# Fitting a nanobody to a helical face of MIRO3

The surface this nanobody covers is a mostly helical face of Mitochondrial Rho GTPase 3 (MIRO3) from Arabidopsis thaliana, where hydrophobic side chains lie among polar and charged ones. However believable they seem, the structures and binding effects described here are computed, not measured.

The target sequence: RKVVQCFVFGPKNAGKSALLNQFIGRSYDDDSNNNNGSTDEHYAVNMVKEPGVISDTDKTLVLKEVRIKDDGFMLSKEALAACDVAIFIYDSSDEYSWNRAVDMLAEVATIAKDSGYVFPCLMVAAKTDLDPFPVAIQESTRVTQDIGIDAPIPISSKLGDVSNLFRKILTAAEN

The starting nanobody: QLQLVESGGGLVQAGGSLRLSCTASGRTYSMGWFRQGPGKEREFVASISWSGGKTYYADSVKGRFTISRDNAKNTLYLQMNSLKSEDTAVYYCAADRELYYSTPSEYDYWGKGTRVTVSS

The two are predicted to dock like this:
């Protein structure tokens, strides 16, 4: 309960690395260093506080970026056992990105059901500073309603509006 | 309740082609085709994700069959080419209400089937 493990899914270029960098306070433009000789998995760890409040109720949030390979994602069934919350990031300006994120959600949900794992799933609409693809809001509203999850949480890496996402992740993990 | 209606089955010569259709009465997530040959257990043929971005095929049909869907029409398709006598079976459309891919025992909804007979 003091440490929340959040797995970050989503297609290439949807904004996963940018989110992790923002979580630890790195620049959005510092993407050339993503290949620092790290393993196939990247993670970021920080404390999360309520806005404007100094409190000893801080929680440790771990964001683990799930890497993509040609025919899926690089995550073992055993690794998924550690997941407290899964988020699925897509580029809101790119219909292909949306379709891939929905397929990843379906794949993860299947693995979780077959393994007996239970954790909340959230959709995250990235790059909301760009024009959304045609029918994006209509489609995302319909799909999330049909599968029984909250509407996608909007973020923009350029606007720095990610603290609301971290709070929602922690809230989802406690429920 | 979701209803699935298959069509397009029939008699065809070996090497020929058929296209099966399955119309759903409402929105579905994962959909697939299964078949049951004479004296055999029902077996998986192909499945497709809701977006159409992921497809899966049994080894026996890879390269010959193509699954697709048209979400505007709630319709699933199976294009069957280079048909062999071993493809003779009743073909069933299946769909689920959940966002995951399932074995035959986990699909909630099934059509009544359409018969495909491949003559030599």
């Amino acid at each position: 309960r003091k440490v929340v493990q959040c797995f970050v899914f989503g297609p290439k270029n949807a904004g996963k690395s940018a989110l992790l960098n923002q979580f630890i306070g790195r620049s959005y433009d510092d993407d050339s260093n993503n290949n620092n000789g790290s393993t196939d998995e990247h993670y970021a760890v920080n404390m999360v506080k309520e806005p404007g409040v100094i409190s000893d109720t801080d929680k440790t949030l771990v964001l683990k970026e799930v890497r993509i390979k040609d025919d899926g994602f690089m995550l073992s069934k055993e690794a998924l056992a550690a997941c407290d919350v899964a988020i699925f990031i897509y580029d809101s300006s790119d219909e292909y990105s949306w379709n891939r994120a929905v397929d990843m959600l379906a794949e993860v949900a299947t693995i979780a059901k077959d393994s007996g794992y239970v954790f909340p799933c959230l959709m995250v609409a990235a790059k909301t500073d760009l024009d959304p693809f045609p029918v994006a809001i209509q489609e995302s509203t319909r799909v999330t309603q049909d599968i029984g999850i909250d509407a996608p949480i909007p973020i923009s890496s350029k606007l720095g509006d990610v603290s609301n996402l971290f709070r929602k992740i922690l809230t989802a993990a406690e429920n | 309740q979701l209803q699935l209606v298959e069509s397009g089955g029939g008699l065809v010569q070996a090497g020929g082609s058929l296209r099966l259709s399955c119309t759903a009465s409402g929105r579905t997530y994962s959909m697939g085709w299964f078949r049951q040959g004479p004296g055999k257990e029902r077996e998986f043929v192909a499945s497709i994700s809701w977006s159409g971005g992921k497809t899966y095929y049994a080894d026996s049909v890879k390269g010959r069959f193509t699954i697709s869907r048209d979400n505007a029409k709630n319709t699933l398709y199976l294009q069957m080419n280079s048909l062999k006598s071993e493809d003779t079976a009743v073909y069933y459309c299946a769909a689920d209400r959940e966002l995951y891919y399932s074995t035959p025992s986990e699909y909630d909804y099934w059509g009544k089937g359409t018969r495909v007979t491949v003559s030599s």

Residues are numbered sequentially along each chain, not by an antibody scheme. All mutations are in the binder, in or beside its loops CDR1, CDR2 and CDR3. Each variant is built on and compared with the baseline, the best design so far.

## The binder's three loops

What does K54S/E98T/T103Q/P104W/E106D do to the starting design?

It comes out ahead in the prediction and becomes the baseline. CDR2 loses a positive charge, while CDR3 loses a negative one, gains a glutamine, trades proline for a bulky tryptophan and shortens an acidic side chain. Neither design can be placed reliably on the target, so no contact explains the gain, and no single mutation can claim it.

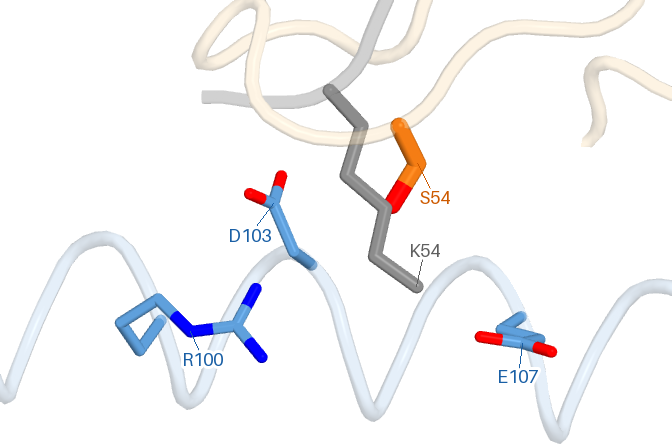
Binder mutation K54S is shown with the old side chain in gray, the new one in orange, and target R100, D103 and E107 in blue. Here and below, any dashes link polar atoms that lie close in one sampled model; only those that persist from model to model count as bonds in the text.

How does S47T/W50Y/T98S/W104F compare?

The prediction is about level, and the baseline stays. These swaps in and around CDR2 and CDR3 are conservative: serine and threonine replace each other, and tryptophans become smaller aromatics. The binder's placement remains uncertain, leaving no contacts to interpret.

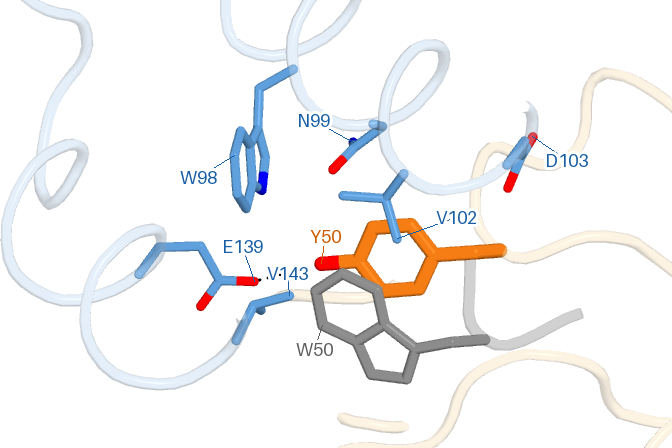
Binder mutation W50Y appears with target W98, N99, V102, D103, E139 and V143.

What comes of S30A/T98S?

This variant falls behind in the prediction and is dropped. It removes a hydroxyl from CDR1 and a methyl group from CDR3. Without a dependable model of either complex, the cause of the loss is unclear.

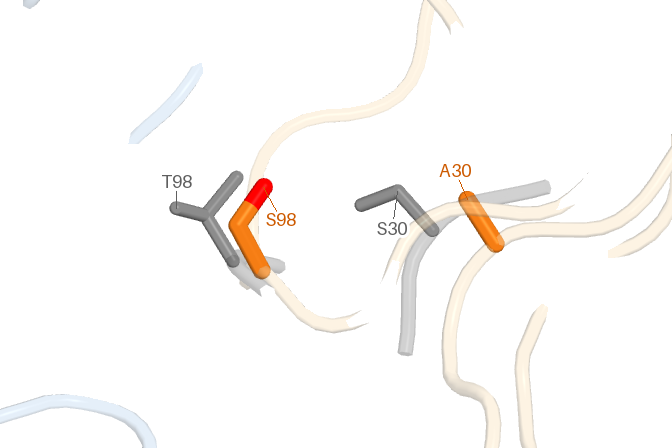
Binder mutations T98S and S30A are shown, with no target residue near enough to draw.

What happens with the CDR2 pair W50Y/S51H?

It comes out about even in the prediction, so the baseline is unchanged. Unlike the baseline, it does settle into a definite position. Binder H51 hydrogen-bonds to target N99, rests against target N99 and V102, and makes a backbone hydrogen bond with target D103. Binder Y50 only grazes target V102, D103, E139 and V143. A better-defined complex does not necessarily mean stronger predicted binding.

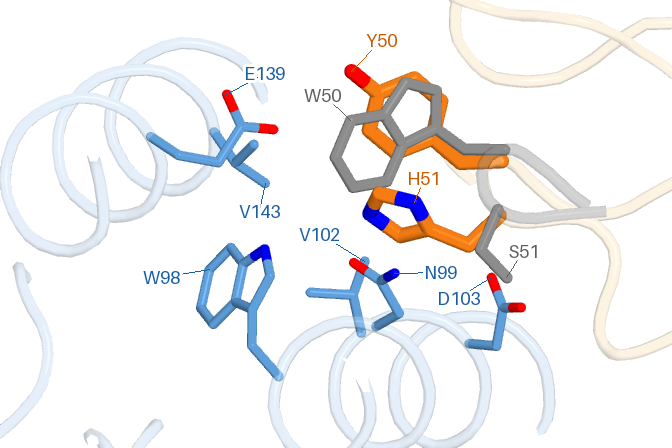
Binder mutations S51H and W50Y are drawn with target W98, N99, V102, D103, E139 and V143.

How does S51K fare alone?

It comes out behind in the prediction, and serine stays. Lysine's long, charged side chain appears less suitable at this CDR2 position, but neither complex is defined well enough to show whether length or charge is responsible.

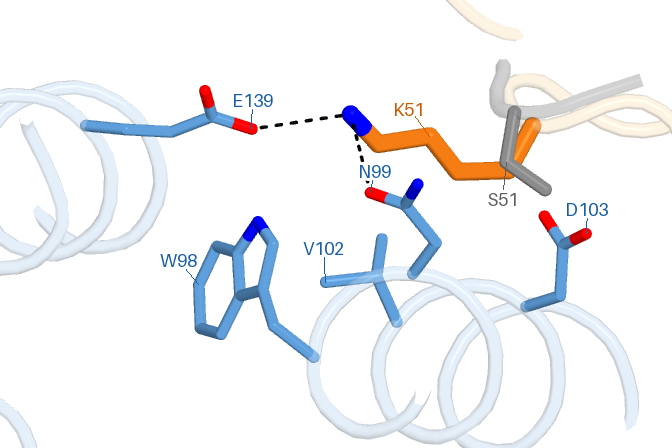
Binder mutation S51K is shown beside target W98, N99, V102, D103 and E139.

What is the effect of S30A/W50Y/D96S/W104H?

The modelled interface improves greatly, and this variant becomes the baseline. The binder now has a clear placement, with its Y50 hydrogen-bonding to target W98 and E139 and lying against target V102 and V143. Tyrosine plausibly suits this spot because it offers a ring to the valines and a hydroxyl to their polar neighbours.

Binder A30, S96 and H104 make no lasting contact with the target. Still, W50Y cannot take sole credit, since it also appears in earlier variants that come out level. The accompanying mutations may affect how the loops are held.

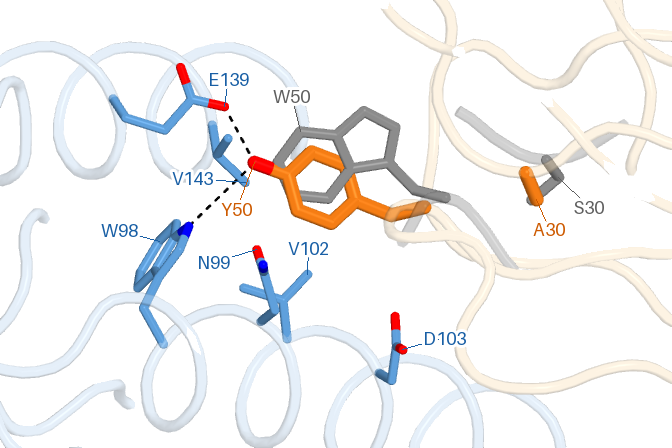
Binder mutations W50Y and S30A appear with target W98, N99, V102, D103, E139 and V143.

## CDR3 and the base of CDR2

Where does S47T/T98S/H104F leave the design?

It moves ahead in the prediction, and all three mutations are kept. The contacts do not explain why. Binder T98 brushes target I147 whereas S98 has no steady partner, and binder positions 47 and 104 have none before or after.

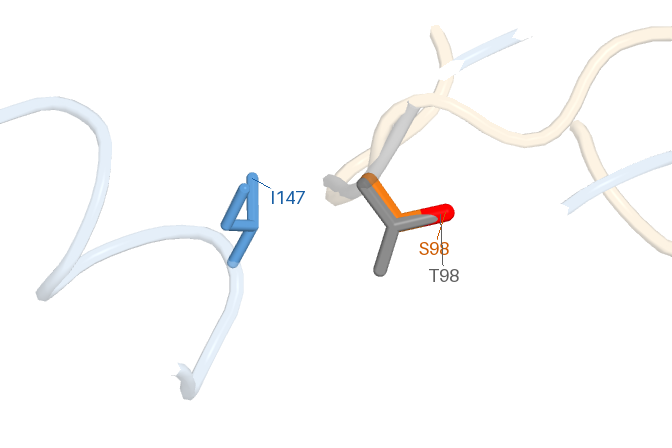
Binder mutation T98S is shown with target I147.

What if T47S/F104H is applied next?

The modelled interface deteriorates, so the baseline keeps T47 and F104. Neither position engages the target in either form. Because this reversal leaves binder S98 in place, at least one of the other two residues seems to contribute, perhaps by supporting loop shape.

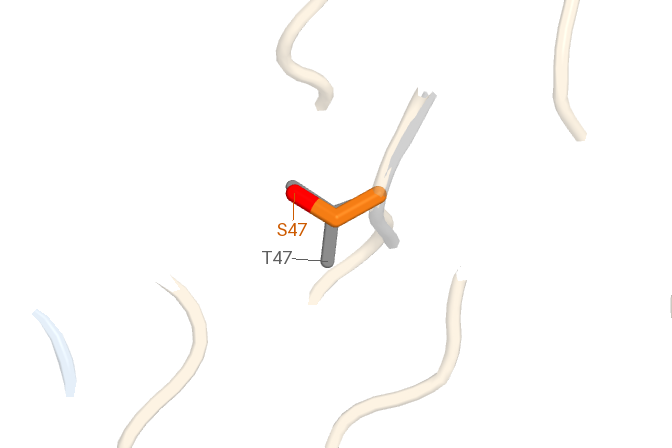
Binder mutation T47S is shown, with no target residue close enough to include.

## The tip of CDR2 and the neighbouring loops

What does S51H do by itself?

The prediction hardly moves, and the baseline stands. Binder S51 sits against target N99 and hydrogen-bonds to target D103 through both side chain and backbone. Histidine keeps the packing and the backbone bond, shifts the side-chain bond to target N99 and reaches target V102.

Nearby, binder Y50 and G52 gain backbone hydrogen bonds with target D103, and binder S54 bonds to target E107, but binder Y50 and L99 lose their packing against target V102. The gains and losses appear to cancel.

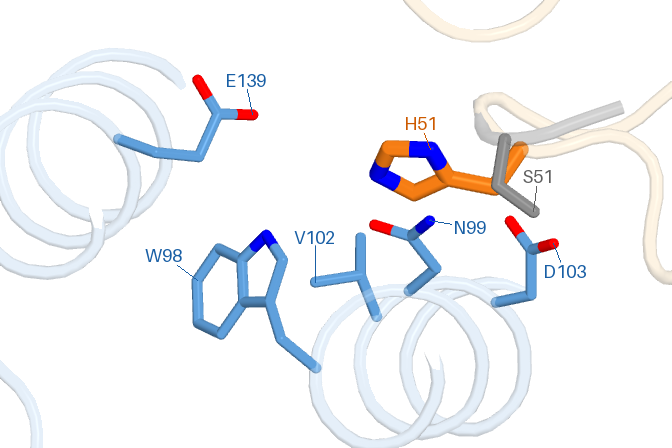
Binder mutation S51H is drawn with target W98, N99, V102, D103 and E139.

How does the design respond to S51Y/F104P/Y109S?

The modelled interface improves, giving a new baseline. Binder Y51 gives up serine's side-chain bond to target D103 but keeps the backbone bond, spreads across target W98, N99, V102 and D103, and hydrogen-bonds to target W98 and E139. It partly takes over from binder Y50, which loses its bond to target E139 and, like binder L99, its packing against target V102. Binder G52 gains a backbone bond with target D103.

Binder positions 104 and 109 have no steady contacts before or after, so Y51 is the likeliest contributor, although it is not tested alone. Its neutral ring and distant hydroxyl may span this mixed patch in a way that serine, histidine and lysine do not.

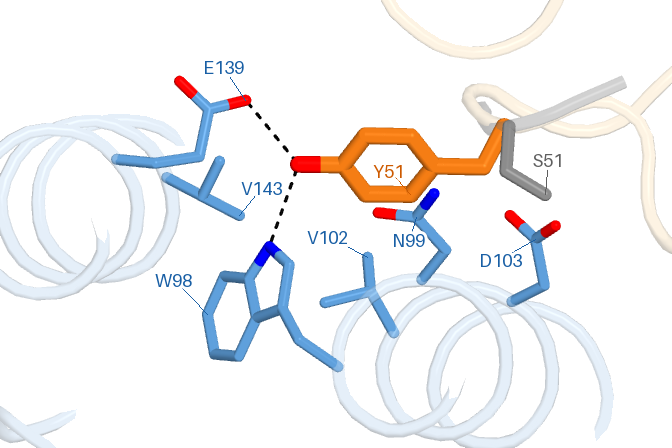
Binder mutation S51Y appears among target W98, N99, V102, D103, E139 and V143.

What about G26E/R97Q, in CDR1 and CDR3?

It comes out neither ahead nor behind in the prediction and is not kept. Both mutations make the binder more negative. Its position 26 has no stable contact either way, while its Q97 skims target D146, as arginine does, and also target I147. Binder Y51 adds packing against target E139, with no evident benefit.

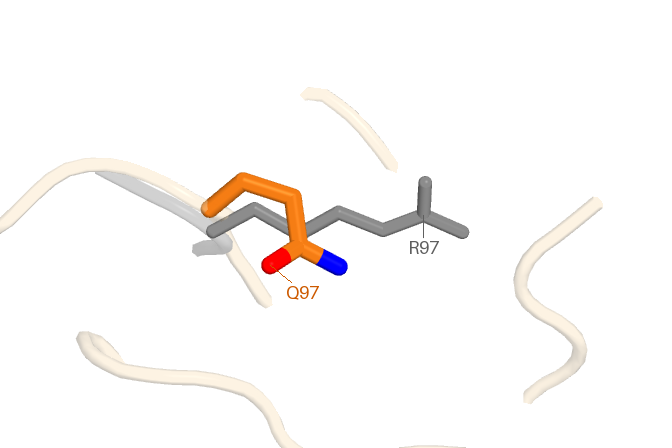
Binder mutation R97Q is shown, with no target residue within drawing distance.

## Across the target's helical face

What follows from A30M/T47R?

The variant comes out ahead in the prediction and is carried forward. Short side chains with no steady contacts give way to long ones: binder M30 packs against target A106, and binder R47 lightly touches target T110 and D114, without a salt bridge.

CDR3 adjusts too. Binder L99 moves its packing from target A106 to A109, binder Y101 gains a backbone hydrogen bond with target T110 while losing packing against target E107, and binder Y100 stops resting on target T110. Flexible, nonpolar methionine may fill the space over the small alanine, but its share cannot be separated from arginine's here.

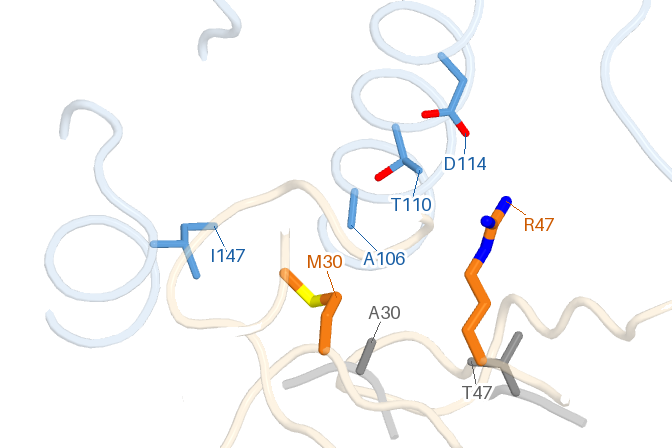
Binder mutations A30M and T47R are drawn with target A106, T110, D114 and I147.

How does Y50H/Y101L turn out?

The modelled interface deteriorates sharply, and both tyrosines stay. Binder H50 retains the backbone bond with target D103 and adds packing against target V102. Binder L101 retains the backbone bond with target T110 but loses tyrosine's packing against target A106 and T110.

Elsewhere, binder G52 loses its backbone bond with target D103, binder S54 gains a hydrogen bond to target R100, and binder D106 packs against target K113. Losing a broad ring over the helix is a plausible cause, though the disturbance in CDR2 may matter as well.

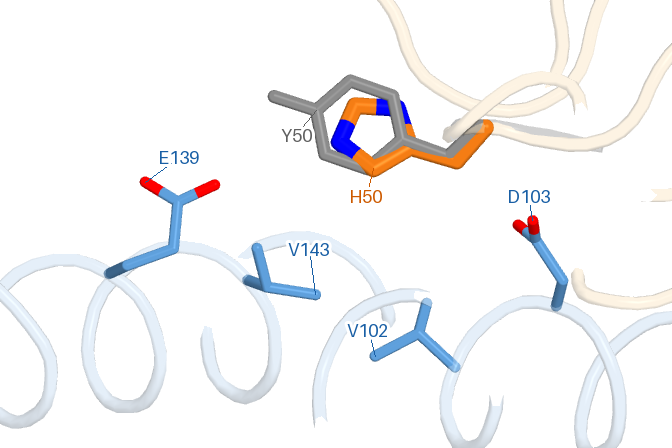
Binder mutation Y50H is shown beside target V102, D103, E139 and V143.

What happens when Y29D/S54N/Y100L changes all three loops?

It comes out far behind in the prediction and is discarded. In the baseline, binder Y29 lies against target V143, D146 and I147 and hydrogen-bonds to that aspartate. Binder S54 touches and hydrogen-bonds to target E107, and binder Y100 covers target A109 and K113.

The variant can no longer be placed reliably, so its contacts are unknown. An aspartate near target D146 could be repelled, and the missing rings could cost packing, but the blame cannot be assigned to one mutation.

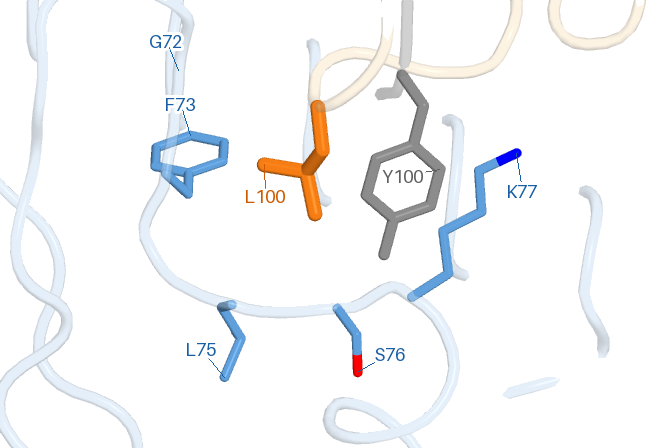
Binder mutation Y100L is shown with the old binder laid onto the new pose, alongside target G72, F73, L75, S76 and K77.

Where does M30A/R97Q land?

It lands slightly behind in the prediction, so the baseline holds. Binder A30 lacks methionine's contact with target A106. Binder L99 returns to that alanine and loses its backbone bond with target T110, while binder position 97 only skims target D146 and I147 in either form. Since R97Q is also part of an earlier level variant, the missing methionine is the likelier source of this small loss.

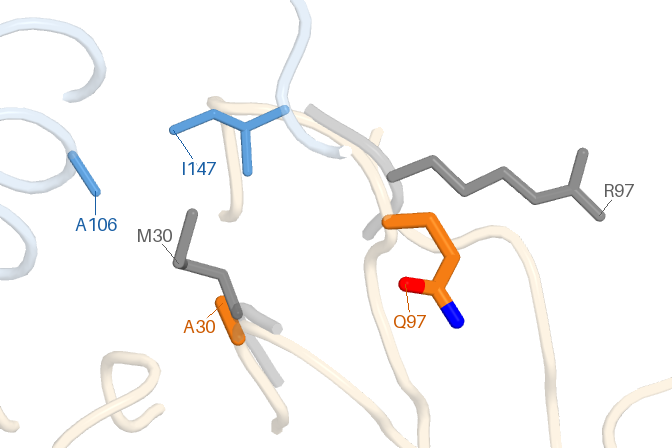
Binder mutations R97Q and M30A appear with target A106 and I147.

What is the result of G26E/M30A/Y51S?

The modelled interface deteriorates, and the variant is set aside. Binder position 26 again finds no partner, and binder L99 again replaces the lost methionine against target A106. Binder S51 regains a side-chain bond to target D103, but lacks tyrosine's hydrogen bonds to target W98 and E139 and packs only against target N99.

Binder Y50 recovers contact with target V102 and E139. However, binder G52 and G53 lose their backbone bonds with target D103, and binder Y29 loses packing against target I147. This pattern supports the inference that Y51 helps seat CDR2, without isolating its effect.

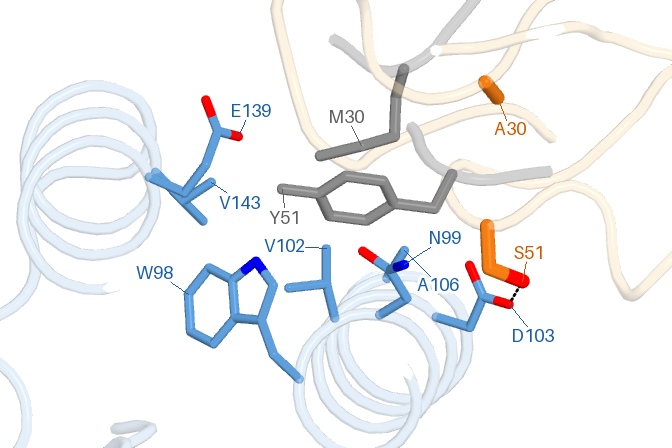
Binder mutations Y51S and M30A are drawn with target W98, N99, V102, D103, A106, E139 and V143.

## The whole interface

The best design overall is the baseline produced by A30M/T47R. It comes out far ahead of the start in the prediction, with a confidently modelled interface. Relative to the start it carries S30M/S47R/W50Y/S51Y/K54S/D96S/E98S/T103Q/E106D/Y109S, with position 104 back at proline.

Its sequence: QLQLVESGGGLVQAGGSLRLSCTASGRTYMMGWFRQGPGKEREFVARISYYGGSTYYADSVKGRFTISRDNAKNTLYLQMNSLKSEDTAVYYCAASRSLYYSQPSDYDSWGKGTRVTVSS

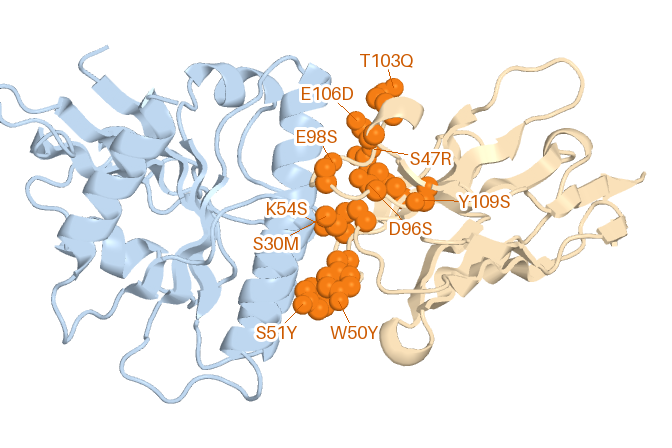
The whole final complex shows the target in pale blue and the binder in pale orange, with side chains that differ from the start as orange spheres.

What does this target want from a binder?

The predictions favor tyrosines where hydrophobic surface meets polar groups: binder Y51 at target W98, N99, V102 and E139, and binder Y29 at target V143, D146 and I147. Along the target stretch from L105 to K113, they favor broad rings at binder Y100 and Y101, with nonpolar side chains at binder M30 and L99.

Around target D103, they favor a CDR2 turn that offers backbone hydrogen bonds from binder Y50 through G53, flanked by small hydroxyl side chains: binder S49 for target D103 and binder S54 for target E107. The final model also has salt bridges from binder R27 to target E139 and from binder D106 to target K113, and a hydrogen bond from binder S102 to target D114. None of these three is tested alone, and binder R27 also lies near the like charge of target R142.

The predictions disfavor lysine at binder position 51, as well as combinations that replace the interface tyrosines with smaller or acidic residues. They also argue against treating positions without steady contacts as free to change, since mutations there can still shift predicted binding.